Mutating a nanobody against a Marinococcus DUF2507 protein

The target is a DUF2507 domain-containing protein from Marinococcus, possibly a single domain of it. The site is a loop and the adjoining helical surface, where acidic side chains lie beside aromatic rings and arginines.

Target sequence: MKKVVMEMEEETNKSTAFGYELLRKNVLPDILGSDEHAILYWAGKQLARRYPCSSPAEVADFFRDAGWGEIEWKKERKKDAIAELSYYAKEAPYTKALEGGFLAEQWSQMKNTYAETYIEEKQKSITMHIKWE

Starting nanobody sequence: QVQLVESGGALVQPGGSLRLSCAASGFTSRPFRMRWYRQAPGKEREWVAGILVRSGSASYEDSVEGRFTISRDDARNTVYLQMNSLKPEDTAVYYCAALGPASYNGYKLYWGQGTQVTVSS

Predicted complex (target, then binder):
């Protein structure tokens, strides 16, 4: 009984993760075409307005709960912050523009100024550079 | 009508412990996140801890991490802040807050009335 319930939960989690991957990897790119990066970046900002975070720690919790990956924060500087996502091989399936826009808006709110996120993709990691005025 | 009611604030000696409670009612659906803030005399209100209602994932301001624990009782719709190793610097009015649904298709931060915590010999 207990083992069967645990196995069913694991299968459900795999199905949910696959469904999310289909949405991000195939459905959204097909719908949005060449506008995907810009629209998702804007949508990420809208999402951050609905779910404002009070700290970098709360942002990391949101990423984990949303399945966006584990953030390692580098030391914040006067005008920028760096998030490392030790996450995907080079074959990562979809743009991180949604996540980038979310971060930009969270820092805009926390710093009460305009912030933008610049995404650098490396072989086995993604670096997000949040810069504000 | 949404209500957040804090309790458990008290006078305690340095090194002591307290557990604060925040009972939530009146939400049409569960809030997304519950938080504790504090406001020391002459200071601005500051974030202390937060918990994601869906997953129970918790996060803390640096100065309280390791000493404070936020937790939630889903059955009672109540959030707790266990405060250990209290210092005079922890003296403040502690506020419960909830990020939850608003009537106009969005989320709103709701506030409790506050409970006083005083750490003094």
């Amino acid at each position: 009984m207990k083992k069967v319930v645990m196995e069913m939960e694991e299968e459900t989690n795999k199905s949910t993760a696959f469904g999310y991957e289909l949405l991000r990897k195939n459905v959204l790119p097909d719908i949005l075409g060449s506008d995907e990066h810009a629209i998702l970046y804007w949508a990420g900002k809208q999402l951050a307005r609905r779910y404002p975070c009070s700290s970098p720690a709360e942002v990391a919790d949101f990423f984990r709960d949303a399945g966006w990956g584990e953030i390692e924060w580098k030391k914040e500087r006067k005008k920028d912050a760096i998030a490392e996502l030790s996450y995907y091989a080079k074959e990562a399936p979809y743009t991180k523009a949604l996540e980038g826009g979310f971060l930009a808006e969270q820092w805009s709110q926390m710093k009460n100024t305009y912030a933008e996120t610049y995404i650098e993709e490396k072989q086995k990691s993604i670096t997000m550079h949040i810069k504000w005025e | 009508q949404v209500q957040l009611v804090e309790s458990g604030g008290a006078l305690v000696q340095p090194g002591g412990s307290l557990r604060l409670s925040c009972a939530a009612s009146g939400f049409t659906s569960r809030p997304f996140r519950m938080r504790w803030y504090r406001q020391a005399p002459g200071k601005e209100r500051e974030w202390v801890a937060g918990i994601l209602v869906r997953s129970g994932s918790a996060s803390y301001e640096d100065s309280v991490e390791g000493r404070f624990t936020i937790s939630r009782d889903d059955a009672r719709n109540t959030v707790y802040l266990q405060m250990n190793s209290l210092k005079p610097e922890d003296t403040a009015v502690y506020y419960c807050a909830a990020l939850g649904p608003a009537s106009y298709n969005g989320y709103k931060l709701y506030w409790g009335q506050g409970t006083q915590v005083t750490v003094s010999s």

All structures and outcomes here are computed predictions, not measurements. Residues are numbered sequentially along each chain, not by an antibody scheme. Each mutant is made from, and compared with, the best design so far, called the current lead.

1. S57R changes a CDR2 serine that hydrogen-bonds to target Asp61, and Y107L a CDR3 tyrosine resting on target Tyr51. Carrying both, the binder is predicted to attach more firmly, and it becomes the current lead. Arg57 lies against target Asp61 and the like-charged Arg64 and forms a salt bridge with target Asp65, which binder Arg54 releases. Leu107 keeps the contact with target Tyr51, while binder Leu99 loses it. Arginine's reach may help, but this mutant cannot separate the mutations.

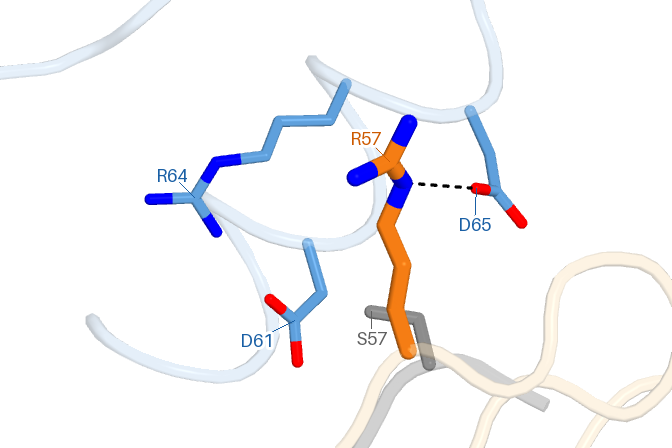
S57R, with the old side chain gray, the new one orange, and target Asp61, Arg64 and Asp65 blue. The close-ups each come from a single predicted structure, whose polar contacts are dashed; only those that persist from model to model count as bonds in the text.

2. In CDR2, S55A removes a hydroxyl bonded to target Asp65, and R57Q replaces the arginine paired with that same aspartate. The pair is predicted to be strongly affinity-reducing. No reliable binding geometry emerges, perhaps because the acid loses polar partners.

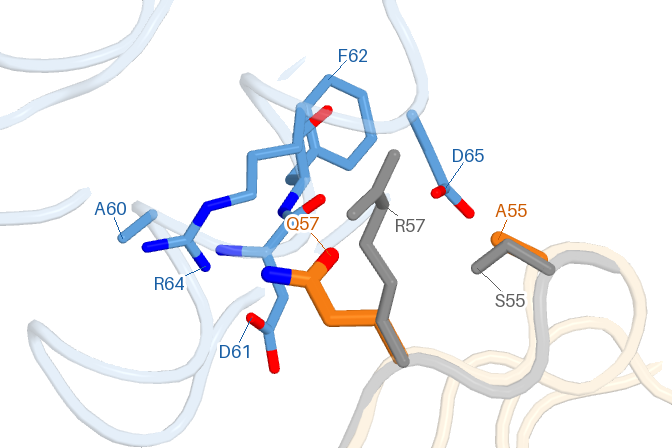
R57Q and S55A overlaid on the current lead's pose, near target Asp61, Arg64 and Asp65.

3. F32I replaces the CDR1 ring lying against target Tyr51 and Phe62. A58H in CDR2 and N105Y in CDR3 enlarge residues that only graze target Asp61 and Arg50, respectively. Relative to the current lead, these mutations sharply lower predicted affinity. The binder cannot be placed with confidence; lost aromatic packing or crowding could be responsible.

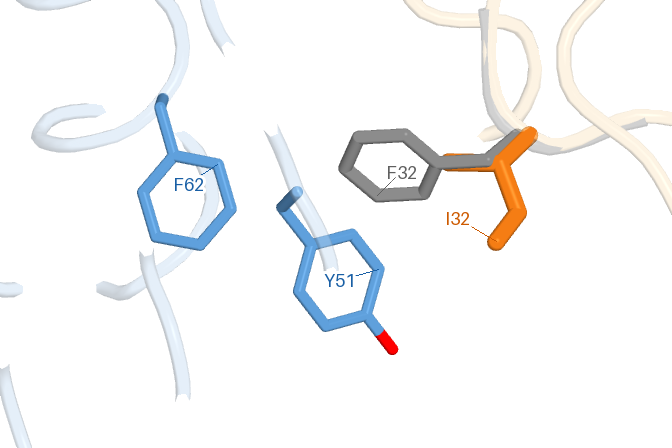
F32I overlaid on the current lead's pose, beside target Tyr51 and Phe62.

4. F32Q swaps the same ring for an amide, while R33K replaces a CDR1 arginine that engages both the charge and the backbone of target Glu58. This mutant is expected to attach far less firmly. Its position on the target is uncertain. Glutamine may cover the aromatic patch poorly, and lysine keeps the charge but lacks arginine's broad hydrogen-bonding group.

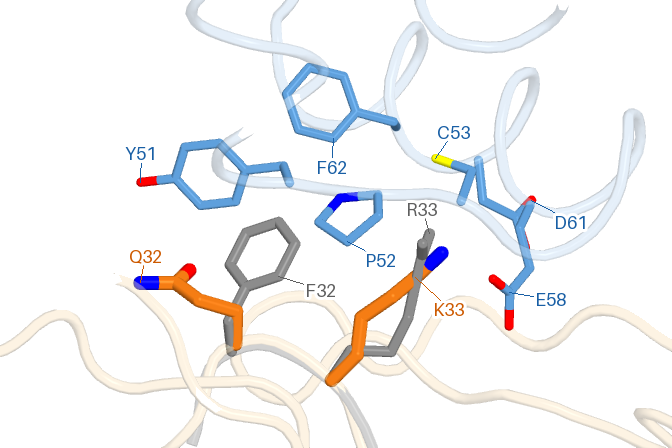
R33K and F32Q overlaid on the current lead's pose, near target Tyr51, Glu58 and Phe62.

5. L52R, S55Y and R57Y all fall in CDR2, where Leu52 rests on target Asp61 and Asp65, Ser55 bonds to the latter, and Arg57 spans these acids and target Arg64. The combination is computed to be strongly affinity-reducing. It yields no dependable complex, possibly because the loop cannot fit so much bulk against the helix.

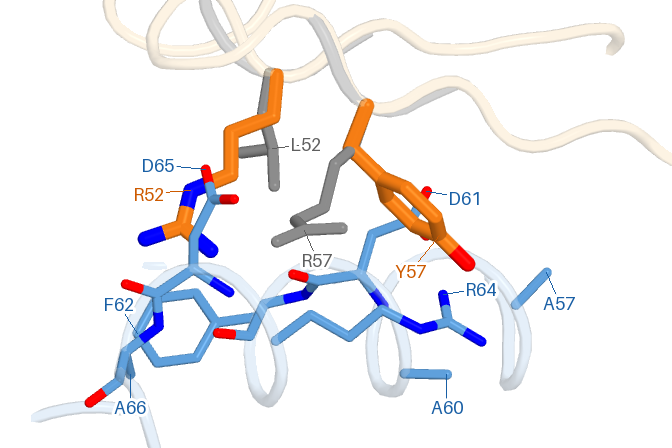
L52R and R57Y overlaid on the current lead's pose, facing target Asp61, Arg64 and Asp65.

6. F32Y adds a hydroxyl to the ring touching target Tyr51 and Phe62. L52N and R57S replace the leucine and arginine that meet target Asp61 and Asp65. Against the current lead, predicted affinity falls steeply. Without a trustworthy bound structure, the cause is unclear, though the missing arginine is a candidate.

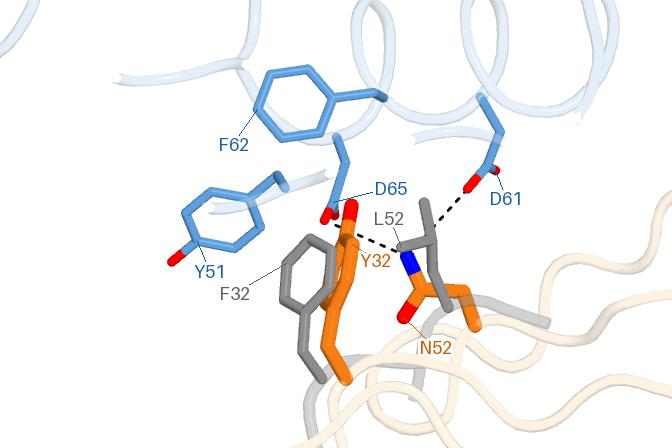
F32Y and L52N with target Tyr51, Asp61, Phe62 and Asp65.

7. R57T alone puts a short, branched residue where arginine reaches target Asp61, Arg64 and Asp65. The binder is predicted to hold on much less firmly. No convincing placement remains, suggesting that this lead depends on the long side chain. Its removal may also have contributed in mutants 2, 5 and 6.

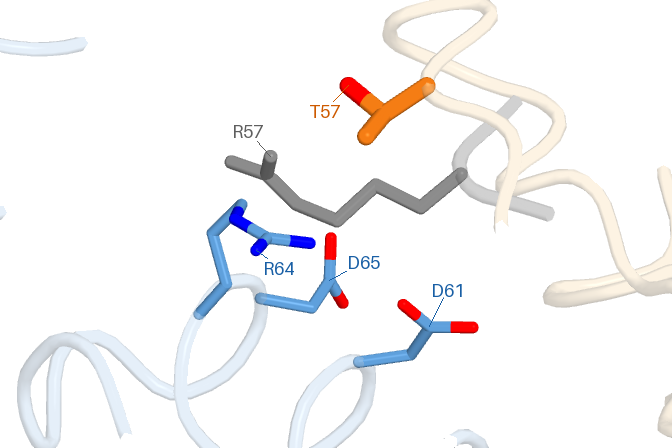
R57T with target Asp61, Arg64 and Asp65.

8. F32Y and L52N again alter the residues facing the target's rings and aspartates. They come with S59M, at a CDR2 serine that touches target Ala57 and hydrogen-bonds to target Asp61. The set is predicted to be affinity-enhancing and enters the current lead. Tyr32 keeps its ring contacts and adds a hydrogen bond to target Asp65, Asn52 bonds to target Asp61 and Asp65, and Met59 lies along target Ala57, Glu58 and Asp61. Binder Arg33 and Arg57 gain salt bridges to target Asp61, although Arg57 stops packing against it and binder Ser55 loses its hydrogen bond. Better pairing with the acids and broader packing probably help. F32Y and L52N also appeared in mutant 6, so the accompanying mutations matter.

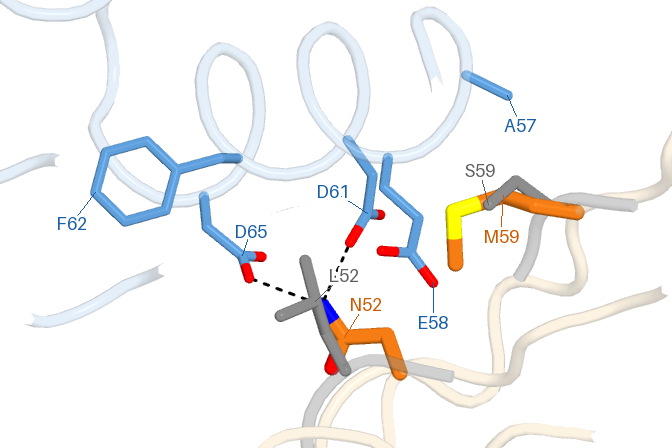
S59M and L52N with target Ala57, Glu58, Asp61 and Asp65.

9. L109E places an acid at a CDR3 position with no lasting target contact. With the current lead as the baseline, it raises predicted affinity and is carried forward. Glu109 also stays clear of the target, and a hydrogen bond from binder Arg35 to target Ser54, acquired in mutant 8, disappears. The contacts do not explain the gain.

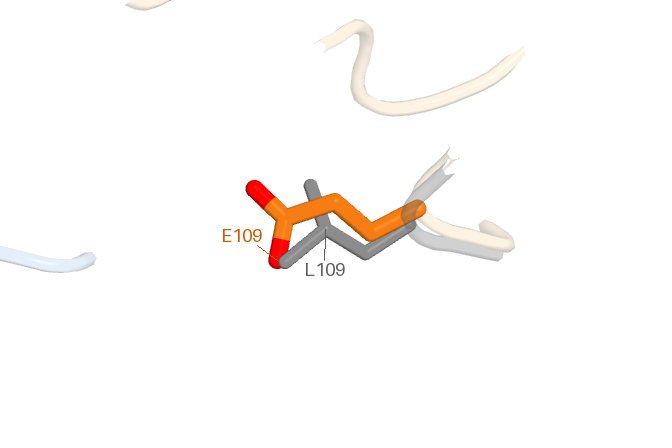
L109E, with no target residue close enough to draw.

10. R35Q replaces a CDR1 arginine that forms a salt bridge with target Glu58 and bonds to the backbone of target Pro52. Carrying it, the binder is expected to attach far less firmly. The modelled complex becomes unreliable, probably because glutamine lacks the charge and length to link the target's loop and helix.

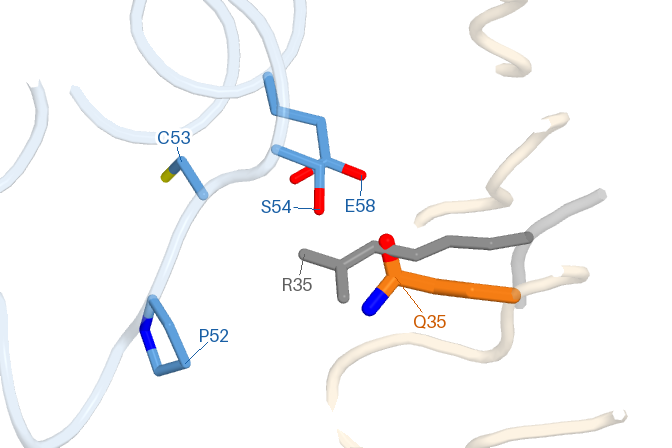
R35Q with target Pro52, Cys53, Ser54 and Glu58.

11. R57S restores the original serine. In the current lead, Arg57 shows no steady salt bridge and leans on target Arg64 despite their like charges. The mutation is predicted to be affinity-reducing. Ser57 merely brushes target Asp61, so arginine's value may lie partly in packing.

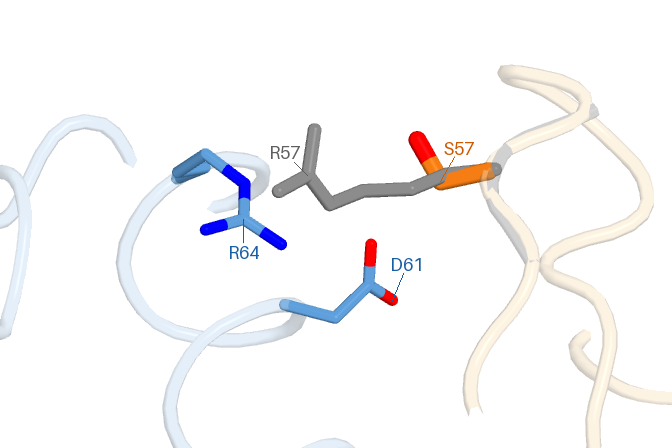
R57S with target Asp61 and Arg64.

12. V53G removes a CDR2 side chain that has no persistent contact with the target. Predicted affinity stays near baseline, and the current lead keeps valine. Glycine makes no steady contact either, suggesting that this side chain contributes little.

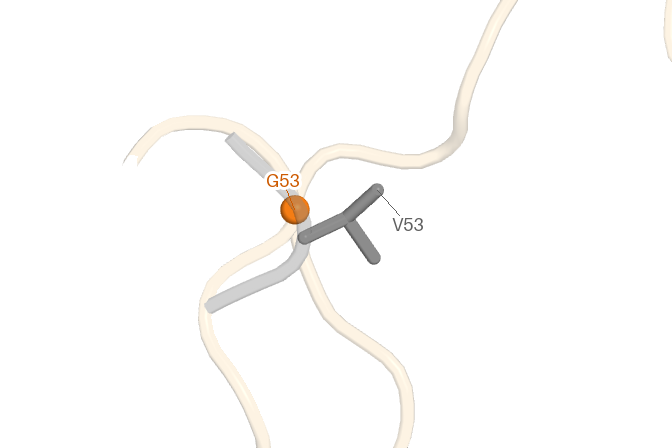
V53G, with no target residue near enough to show.

13. Y32L replaces the tyrosine touching target Tyr51, Phe62 and Asp65, R33K the arginine paired with target Glu58 and Asp61, and L99I a CDR3 leucine against target Pro52. The mutant is predicted to attach much less firmly. Leu32 retains only target Tyr51. Lys33 still pairs with target Glu58 but misses its backbone and target Asp61. Ile99 loses contact, and binder Leu107 loses a backbone hydrogen bond with target Arg50. These losses probably add up, though their shares are unknown.

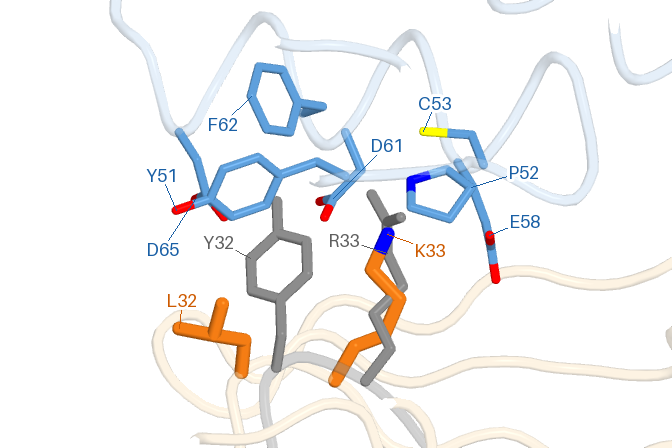
R33K and Y32L with target Tyr51, Glu58, Asp61, Phe62 and Asp65.

14. L107Y reverts the leucine that rests on target Tyr51 and bonds, backbone to backbone, with target Arg50. It is computed to be roughly affinity-neutral, so leucine stays. Tyr107 still meets target Tyr51, without the backbone bond. Either side chain seems adequate, which points to S57R as the likelier source of the gain in mutant 1.

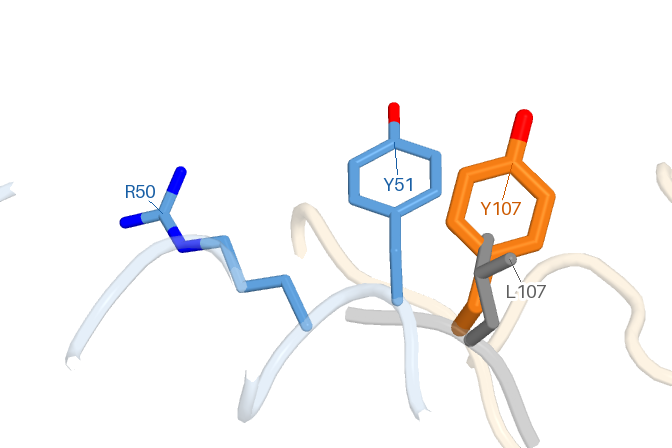
L107Y with target Arg50 and Tyr51.

15. R33K and R35Y replace the CDR1 arginines holding target Glu58, while S55G trims a CDR2 serine in glancing contact with target Asp61. Compared with the current lead, they greatly lower predicted affinity. No credible binding arrangement is found. Disrupted pairing with the glutamate is a plausible cause, consistent with mutant 10.

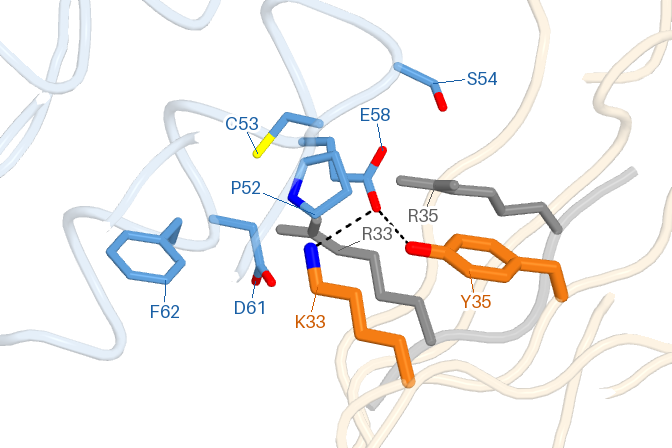
R33K and R35Y overlaid on the current lead's pose, near target Pro52, Glu58 and Asp61.

16. R54I replaces a CDR2 arginine that, in the current lead, again pairs with target Asp65. M59S shortens the methionine covering target Ala57, Glu58 and Asp61. With both, the binder is expected to attach less firmly. Ile54 makes no steady contact, and Ser59 touches only target Ala57. Nearby contacts also shift, with binder Arg33 losing its salt bridge to target Glu58. Either mutation could account for the decline.

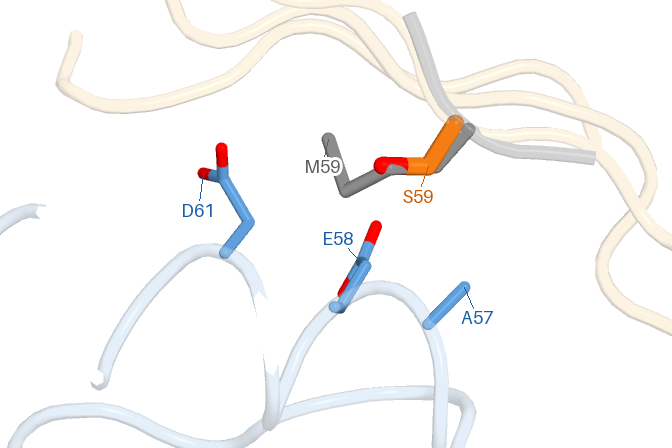
M59S with target Ala57, Glu58 and Asp61.

The best design overall is mutant 9, which carries F32Y, L52N, S57R, S59M, Y107L and L109E. It is predicted to bind far better than the starting nanobody, with a confidently modelled interface.

Final sequence: QVQLVESGGALVQPGGSLRLSCAASGFTSRPYRMRWYRQAPGKEREWVAGINVRSGRAMYEDSVEGRFTISRDDARNTVYLQMNSLKPEDTAVYYCAALGPASYNGLKEYWGQGTQVTVSS

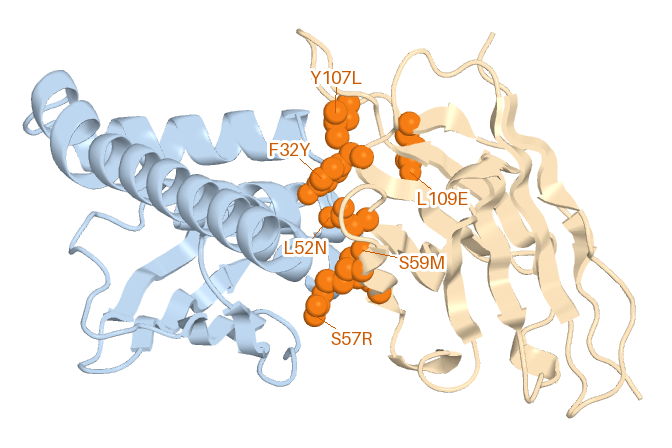
The final complex, with the target pale blue, the binder pale orange, and side chains that differ from the start as orange spheres.

The predictions favor a binder that meets target Glu58, Asp61 and Asp65 with arginines and hydrogen-bond donors. Binder Arg33 and Arg35 hold the glutamate, Asn52 bridges the aspartates, and Arg54 pairs with target Asp65. Single mutations give the clearest support to binder Arg35 and Arg57, the latter apparently useful for its reach as well as its charge.

Around this polar core, the favored design has an aromatic ring at binder position 32 against target Tyr51 and Phe62, and a long nonpolar side chain at 59, although these positions change only alongside others. Binder Leu99 covers target Pro52, and either leucine or tyrosine suits position 107. Framework Tyr37 and Trp47 contact the target's loop but go untested, while binder Glu109 is favored for no visible reason.

The predictions argue against shortening binder Arg35 or Arg57. Less directly, they disfavor lysine at 33, a nonaromatic residue at 32, and several bulky substitutions together in CDR2.